# Refining a minibinder against an OmpH family protein

The target was an OmpH family outer membrane protein from Quatrionicoccus australiensis. Its binding site lay across helices, where hydrophobic side chains sat among glutamines and charged residues.

Target sequence: MTVNHAAFPNPPQDISPAMQQSTPRTLALAALVALFSSTAFAEGTKIAFINSERIVREAPASILASKKIEGEFSARQAELQRSANELAEKQTYLAEKKGSLSESMLRSKESEIKDLTISFERRQREFREELQARQIEATSGILEKANEAIQRLAKKENLDMVIQDAVSVSQGVDITDRVLKLMAEE

Starting minibinder, 93 residues: NKLDEARVALFVLMGLMQIFQNHVQQSGDSPDSDSDSEENKDMLEKLFDKLEELKEKIKEAEDEVDDEDDKKRLQFIKSMMEMQQKQLDEYLQ

Predicted complex (target, then binder):
Amino acid sequence: MTVNHAAFPNPPQDISPAMQQSTPRTLALAALVALFSSTAFAEGTKIAFINSERIVREAPASILASKKIEGEFSARQAELQRSANELAEKQTYLAEKKGSLSESMLRSKESEIKDLTISFERRQREFREELQARQIEATSGILEKANEAIQRLAKKENLDMVIQDAVSVSQGVDITDRVLKLMAEE
Amino acid sequence: NKLDEARVALFVLMGLMQIFQNHVQQSGDSPDSDSDSEENKDMLEKLFDKLEELKEKIKEAEDEVDDEDDKKRLQFIKSMMEMQQKQLDEYLQ
Repeated sequence: MTVNHAAFPNPPQDISPAMQQSTPRTLALAALVALFSSTAFAEGTKIAFINSERIVREAPASILASKKIEGEFSARQAELQRSANELAEKQTYLAEKKGSLSESMLRSKESEIKDLTISFERRQREFREELQARQIEATSGILEKANEAIQRLAKKENLDMVIQDAVSVSQGVDITDRVLKLMAEE
Repeated sequence: NKLDEARVALFVLMGLMQIFQNHVQQSGDSPDSDSDSEENKDMLEKLFDKLEELKEKIKEAEDEVDDEDDKKRLQFIKSMMEMQQKQLDEYLQ
């Protein structure tokens, strides 16, 4: 098929490759699609997941905090336990000897038990409140260090969001182990 | 070591108990929501789960601990567990 001279018997061979794919609109659309489909789809939203309960349970700082609290409060707890036992013994003794004590002695023993009870209950409440304050302080410190590790990972890996409490996550999304590892390195 | 497992179980339980107590106080200032009642039930269930887990860890530690110092440490953990149990029981009454 030469340059059109043999007429139009089958223009397809000269024209068909260019004309079939080559309506100018088709070529322009293909080029535009290729241009618009460049790196605009290269970066998706990067989301990671952490299990906050595992952070608190498994962080090395948690066992250290637990031992520090134990060391700070163990002696006072033991003294409170001894006081409770002594109070119980006095109550039992009074109940057993009530019939053999004078009225004056009975009243004196009952007053002593009342005063000891009031003092014990105050000391027990103070112990509980101080223990709770130390627990809050320790937990807040652990979570602050976890947040620092999370922020370092998010910058390093260009994470857009870190979430908690997901129904199901793949292991590639879950960064809990890596956060724990960074926390152990400090 | 089983003693350390019990320590951490106690630490987690105490933290959850504090969160629950704070939540109950704030709910008392804004009462009577269905979501508050459902959230309270979810938190209580988790507290009971963690309390049971602590009891199991304590029993495992009792089987392993021979040293007198570790027995005293375990006794502290038991005493704190009993305190948490009592607080939880008082809330339910």

The binder's first helix faced target residues including Val56, Ile63 and Gln135. Its second helix reached target Glu53, and its third lay against target Phe73, Gln77 and Phe127. Each mutant was compared with the parent sequence, meaning the best design up to that point. All structures and binding effects here were predicted by a model and are not experimental results.

1. With Ser79→Glu in the binder's third helix, the modelled interface deteriorated. Glutamate kept serine's packing and hydrogen bond with target Gln77. Elsewhere, binder Phe11 gained contact with target Ser66, while binder Gln21 lost its hydrogen bond to target Gln132. The larger, charged side chain may have been costly to shield from water, since it found no new partner.

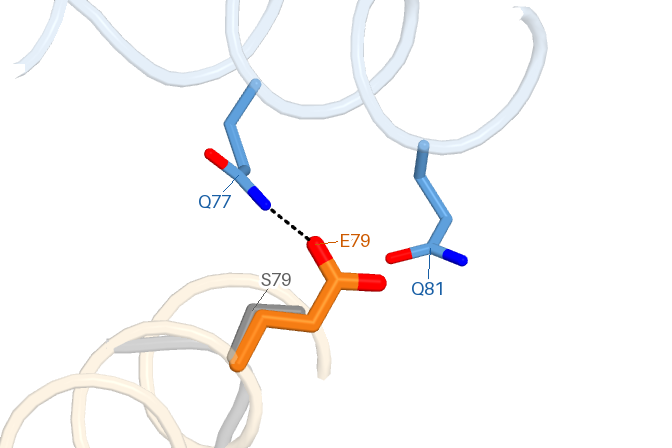
Ser79→Glu near target Gln77 and Gln81, with the old binder laid onto the new pose (old side chain gray, new one orange, target residues blue). Dashes in these pictures mark polar contacts in a single prediction; only those that persist from model to model count as bonds in the text.

2. Ile77→Arg and Ser79→Asn, both in the third helix, made the modelled interface deteriorate sharply. Binder Ile77 had only grazed target Glu70, and Ser79 had hydrogen-bonded to target Gln77. The mutant could not be placed reliably on the target. Replacing a hydrophobic residue with a charge may have disturbed the binder's own packing, but the two effects could not be separated.

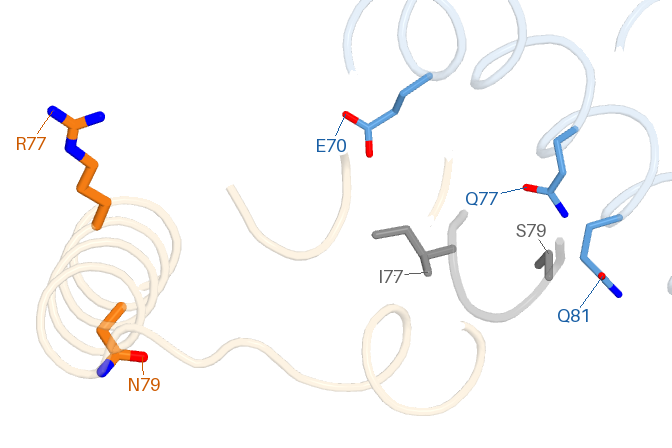
Ile77→Arg and Ser79→Asn laid onto the parent's pose, beside target Glu70, Gln77 and Gln81.

3. After Arg7→Met and Val8→Gly in the first helix, the modelled interface deteriorated. Arg7 had formed a salt bridge with target Glu70 and rested against Ile63 and Lys67, whereas methionine met only Ser66. Val8 had contacted target Arg57 and Ile63, but glycine merely brushed Arg57. Binder Asp4 lost its contacts too. Gains elsewhere, including a salt bridge from binder Arg73 to target Glu70, apparently did not compensate.

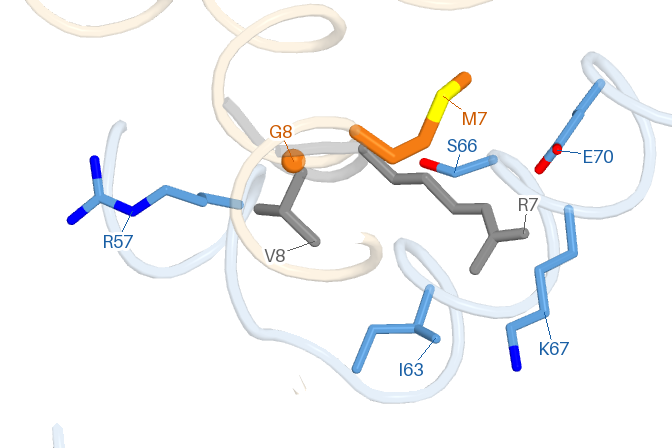
Arg7→Met and Val8→Gly with target Arg57, Ile63, Ser66, Lys67 and Glu70.

4. Phe11→Lys in the first helix came with Met83→Arg in the third, and the modelled interface deteriorated severely. No dependable binding pose emerged. Phe11 had nestled among target residues including Val56, Ala65, Ile69, Ala138 and Ile142, a largely nonpolar setting ill suited to lysine. Met83 had lain against target Arg128, which could repel another arginine. Either substitution might have been responsible.

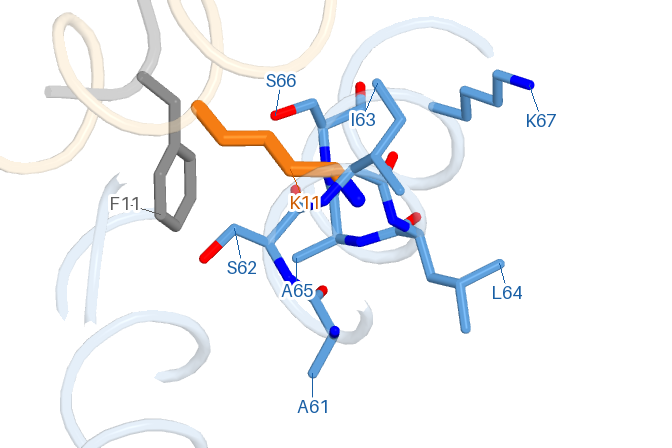
Phe11→Lys laid onto the parent's pose, alongside target residues Ala61 through Lys67.

5. Arg7→Trp alone caused the modelled interface to deteriorate greatly, leaving the binder's position uncertain. Although arginine sat near the like charge of target Lys67, it could both pack along that residue and pair with target Glu70. A rigid, neutral ring cannot form that salt bridge, which suggested that charge and flexibility mattered here.

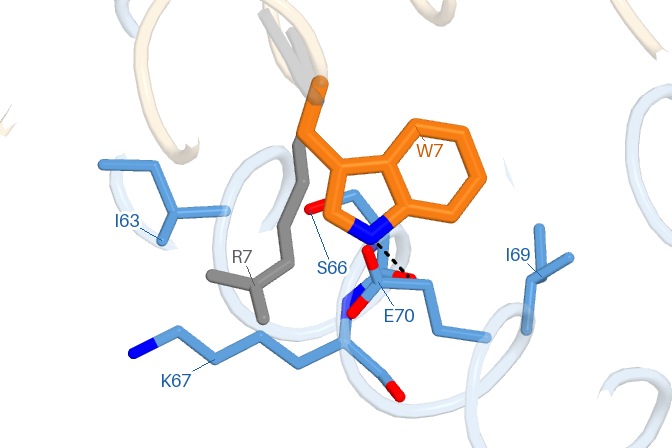
Arg7→Trp among target Ile63, Ser66, Lys67, Ile69 and Glu70.

6. When Val12→Gln and Gly15→Pro entered the first helix, the modelled interface deteriorated markedly. Glutamine retained valine's contact with target Arg57 and added a hydrogen bond to Glu53. Proline pressed against target Gln135, which glycine had scarcely reached. However, binder Arg7 and Val8 lost target Ile63, and binder Gln21 lost its hydrogen bond to target Gln132. Proline lacks a backbone hydrogen bond donor and may have distorted the helix, though it was not tested alone.

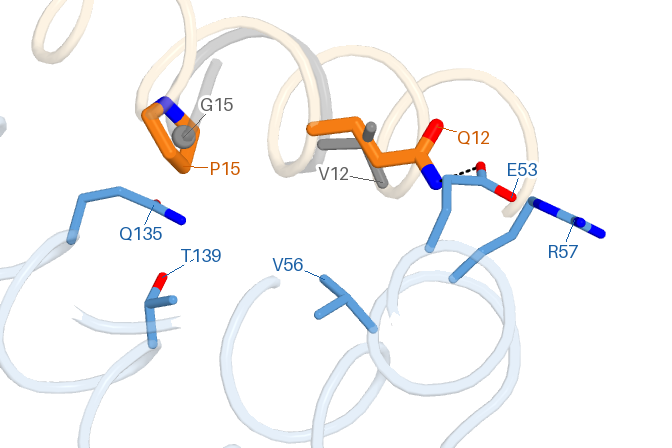
Val12→Gln and Gly15→Pro with target Glu53, Val56, Arg57, Gln135 and Thr139.

7. With Ser79→Ala in the third helix, the modelled interface improved, and this mutant became the parent sequence. Alanine stayed against target Gln77 without serine's hydrogen bond. Since glutamate had kept that bond and fared worse, a small, helix-favoring side chain seemed more useful here than a polar contact.

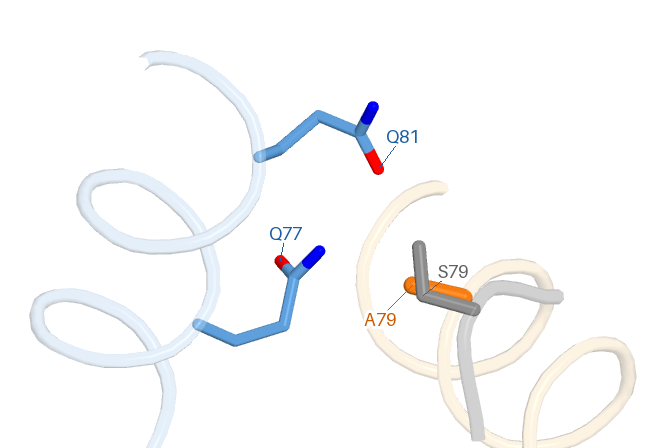
Ser79→Ala beside target Gln77 and Gln81.

8. Asp4→Trp and Arg7→Tyr, early in the first helix, made the modelled interface deteriorate steeply. In the parent sequence, Asp4 paired with target Lys67 and Arg7 with target Glu70. Neutral aromatic rings could supply neither salt bridge, a plausible reason why the model found no convincing placement for this mutant.

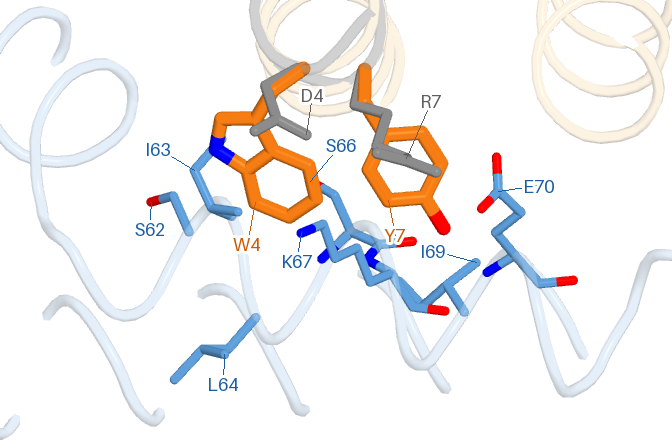
Asp4→Trp and Arg7→Tyr laid onto the parent's pose, near target Ile63, Ser66, Lys67 and Glu70.

9. Asp34→Pro in the second helix left the modelled interface essentially unchanged, and it was not kept. Neither residue made a consistent contact with the target, which probably explained the indifference.

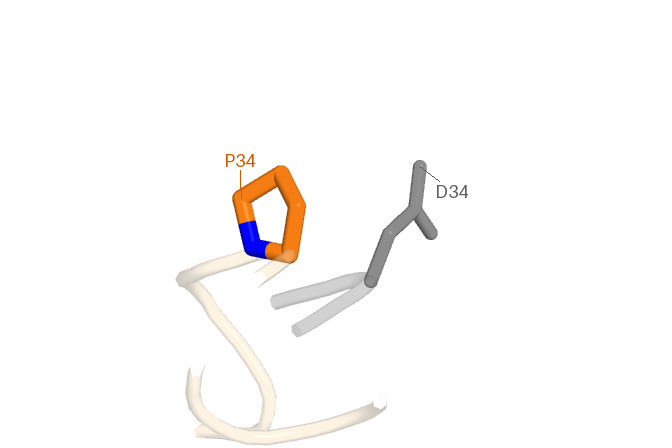
Asp34→Pro, with no target residue near enough to be drawn.

10. Following Phe76→Tyr in the third helix, the modelled interface deteriorated sharply. Phenylalanine had fitted against target Glu70, Phe73, Ser74 and Gln77. The mutant adopted a different pose, in which tyrosine had no lasting target contact. Tyrosine adds only a hydroxyl, so the original site may have lacked room or a hydrogen bond partner at the ring's tip.

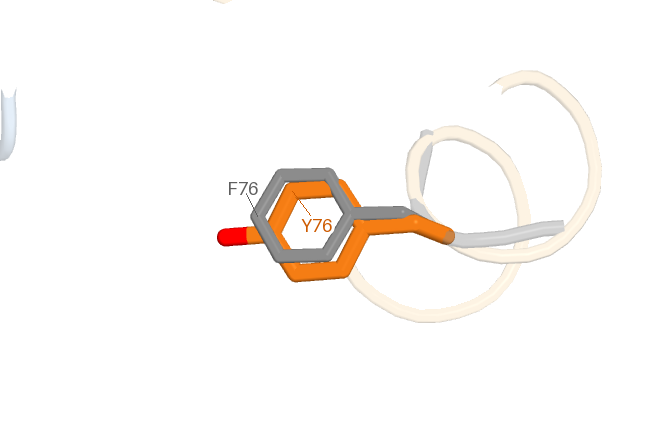
Phe76→Tyr with the old binder laid onto the new pose and no target residue within drawing distance.

11. Met80→Gln, one turn further along, caused the modelled interface to deteriorate greatly. Methionine had touched target Gln77 and Phe127. Glutamine hydrogen-bonded to Gln77 and reached Leu131, but lost Phe127. The two side chains are similar in length, so the likely cost was exchanging nonpolar packing against an aromatic ring for a partly buried amide.

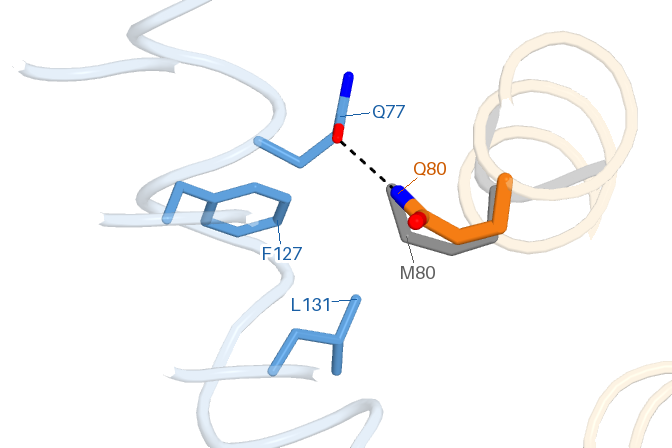
Met80→Gln with target Gln77, Phe127 and Leu131.

12. With Gln18→Met in the first helix, the modelled interface held about level, and the parent sequence stayed. Methionine preserved glutamine's contacts with target Gln132 and Ile136 and added Gln135, while binder Phe11 picked up target Ser66. The contacts did not explain why this extra packing brought no benefit.

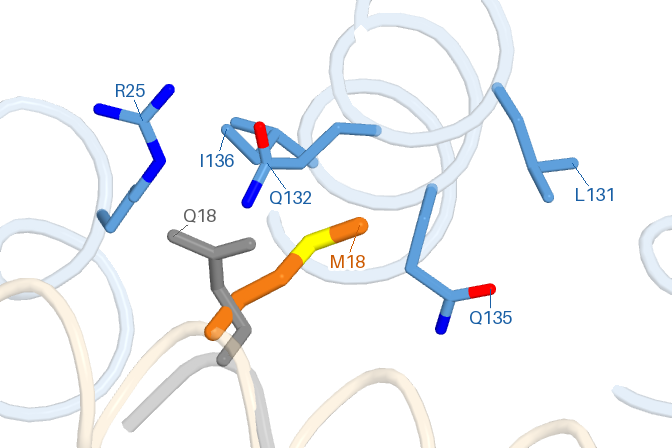
Gln18→Met near target Leu131, Gln132, Gln135 and Ile136.

13. Gly15→Ala and Gln18→Ala were combined in the first helix, and the modelled interface improved. Both were carried into the new parent sequence. Where Gly15 had skimmed target Gln135, Ala15 packed against Thr139. Ala18 kept target Ile136 but gave up Gln132, and binder Phe11 gained target Ser66. Alanine favors helices, especially compared with glycine, so a steadier, closely fitting helix was a plausible cause. Neither substitution could be credited alone.

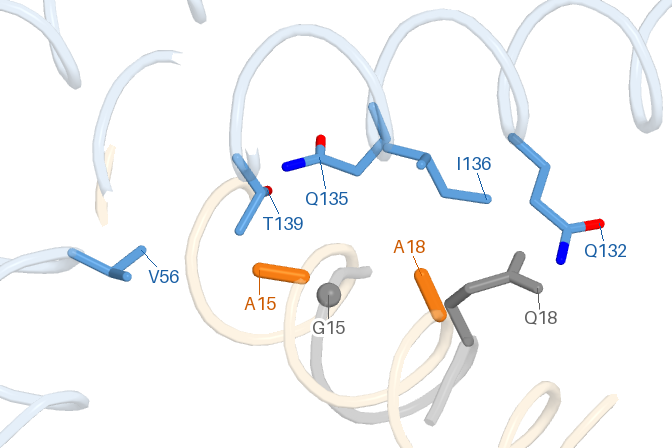
Gly15→Ala and Gln18→Ala with target Val56, Gln132, Gln135, Ile136 and Thr139.

14. Leu16→Tyr in the first helix and Phe76→Trp in the third left the modelled interface much the same, and neither was retained. Leu16 had made no persistent target contact, but tyrosine packed against target Phe8 and Glu53 and hydrogen-bonded to Glu53 and the Ala6 backbone. Trp76 kept phenylalanine's partners and added target Ile69 and Phe127. Losses elsewhere may have offset these gains, including binder Asp4's salt bridge to target Lys67 and binder Gln21's hydrogen bond to target Gln132.

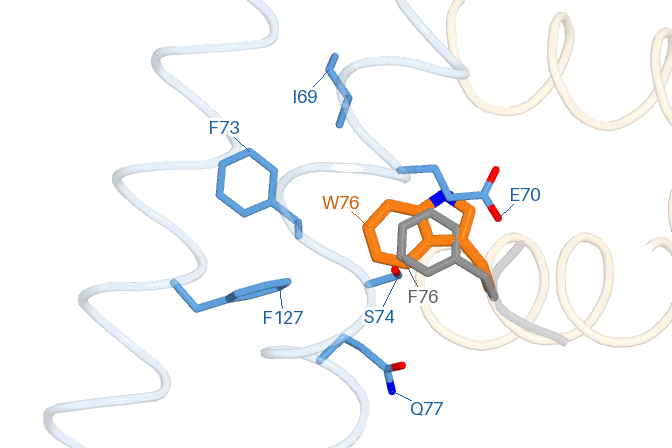
Phe76→Trp with the old binder laid onto the new pose, among target Ile69, Glu70, Phe73, Ser74, Gln77 and Phe127.

15. Lys50→Glu in the second helix and Arg73→His in the third made little difference to the modelled interface, so the parent sequence stood. Lys50 had paired with target Glu53 while lying near Arg57. Glutamate paired with Arg57 while lying near Glu53, seemingly an even trade of attraction and repulsion. His73 kept arginine's packing against target Glu70 and added a hydrogen bond, but binder Asp4 lost its salt bridge and binder Arg7 lost target Ile63.

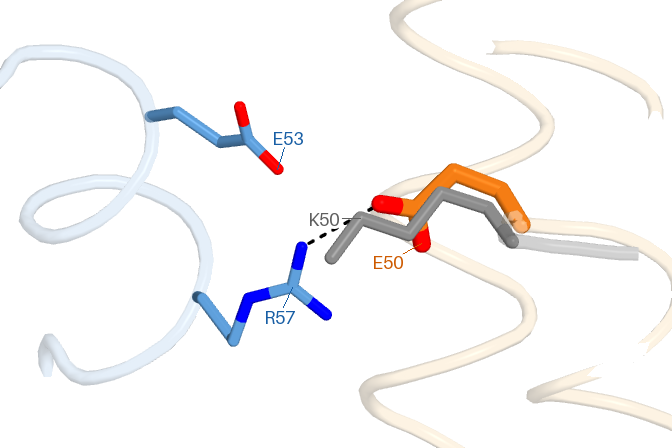
Lys50→Glu beside target Glu53 and Arg57.

The best design overall was mutant 13, which carried Gly15→Ala, Gln18→Ala and Ser79→Ala. Its modelled interface improved on that of the starting design and was predicted with confidence.

Final sequence: NKLDEARVALFVLMALMAIFQNHVQQSGDSPDSDSDSEENKDMLEKLFDKLEELKEKIKEAEDEVDDEDDKKRLQFIKAMMEMQQKQLDEYLQ

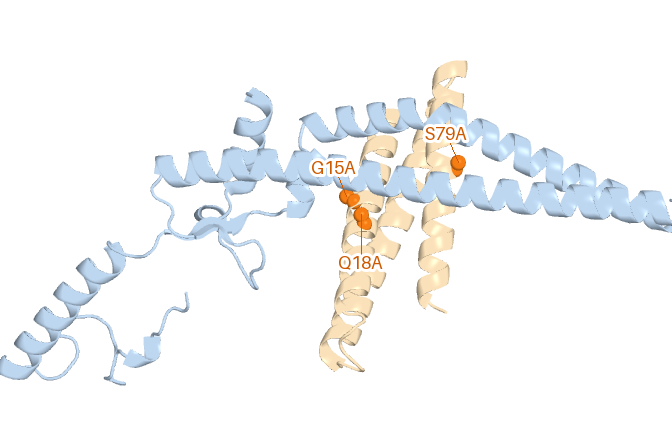
The final complex, with the target pale blue, the binder pale orange and the side chains that differ from the start as orange spheres.

Against this target, the predictions favored a binder anchored by hydrophobic side chains: Phe11 among target Val56, Ala65, Ala138 and Ile142, Phe76 beside target Phe73, and Met80 against target Phe127. They also favored keeping the salt bridge from binder Arg7 to target Glu70 and, less certainly, that from binder Asp4 to target Lys67. Small, helix-forming alanine was preferred at binder position 79 and, as a pair, at 15 and 18.

The predictions argued against tryptophan at binder position 7, tyrosine at 76, glutamate at 79 and glutamine at 80. Glycine at 8, lysine at 11, proline at 15 and arginine at 77 or 83 were also suspect, though each was tested only alongside another substitution. Overall, the model favored preserving the anchors and placing compact residues near them over adding bulk or hydrogen bonds.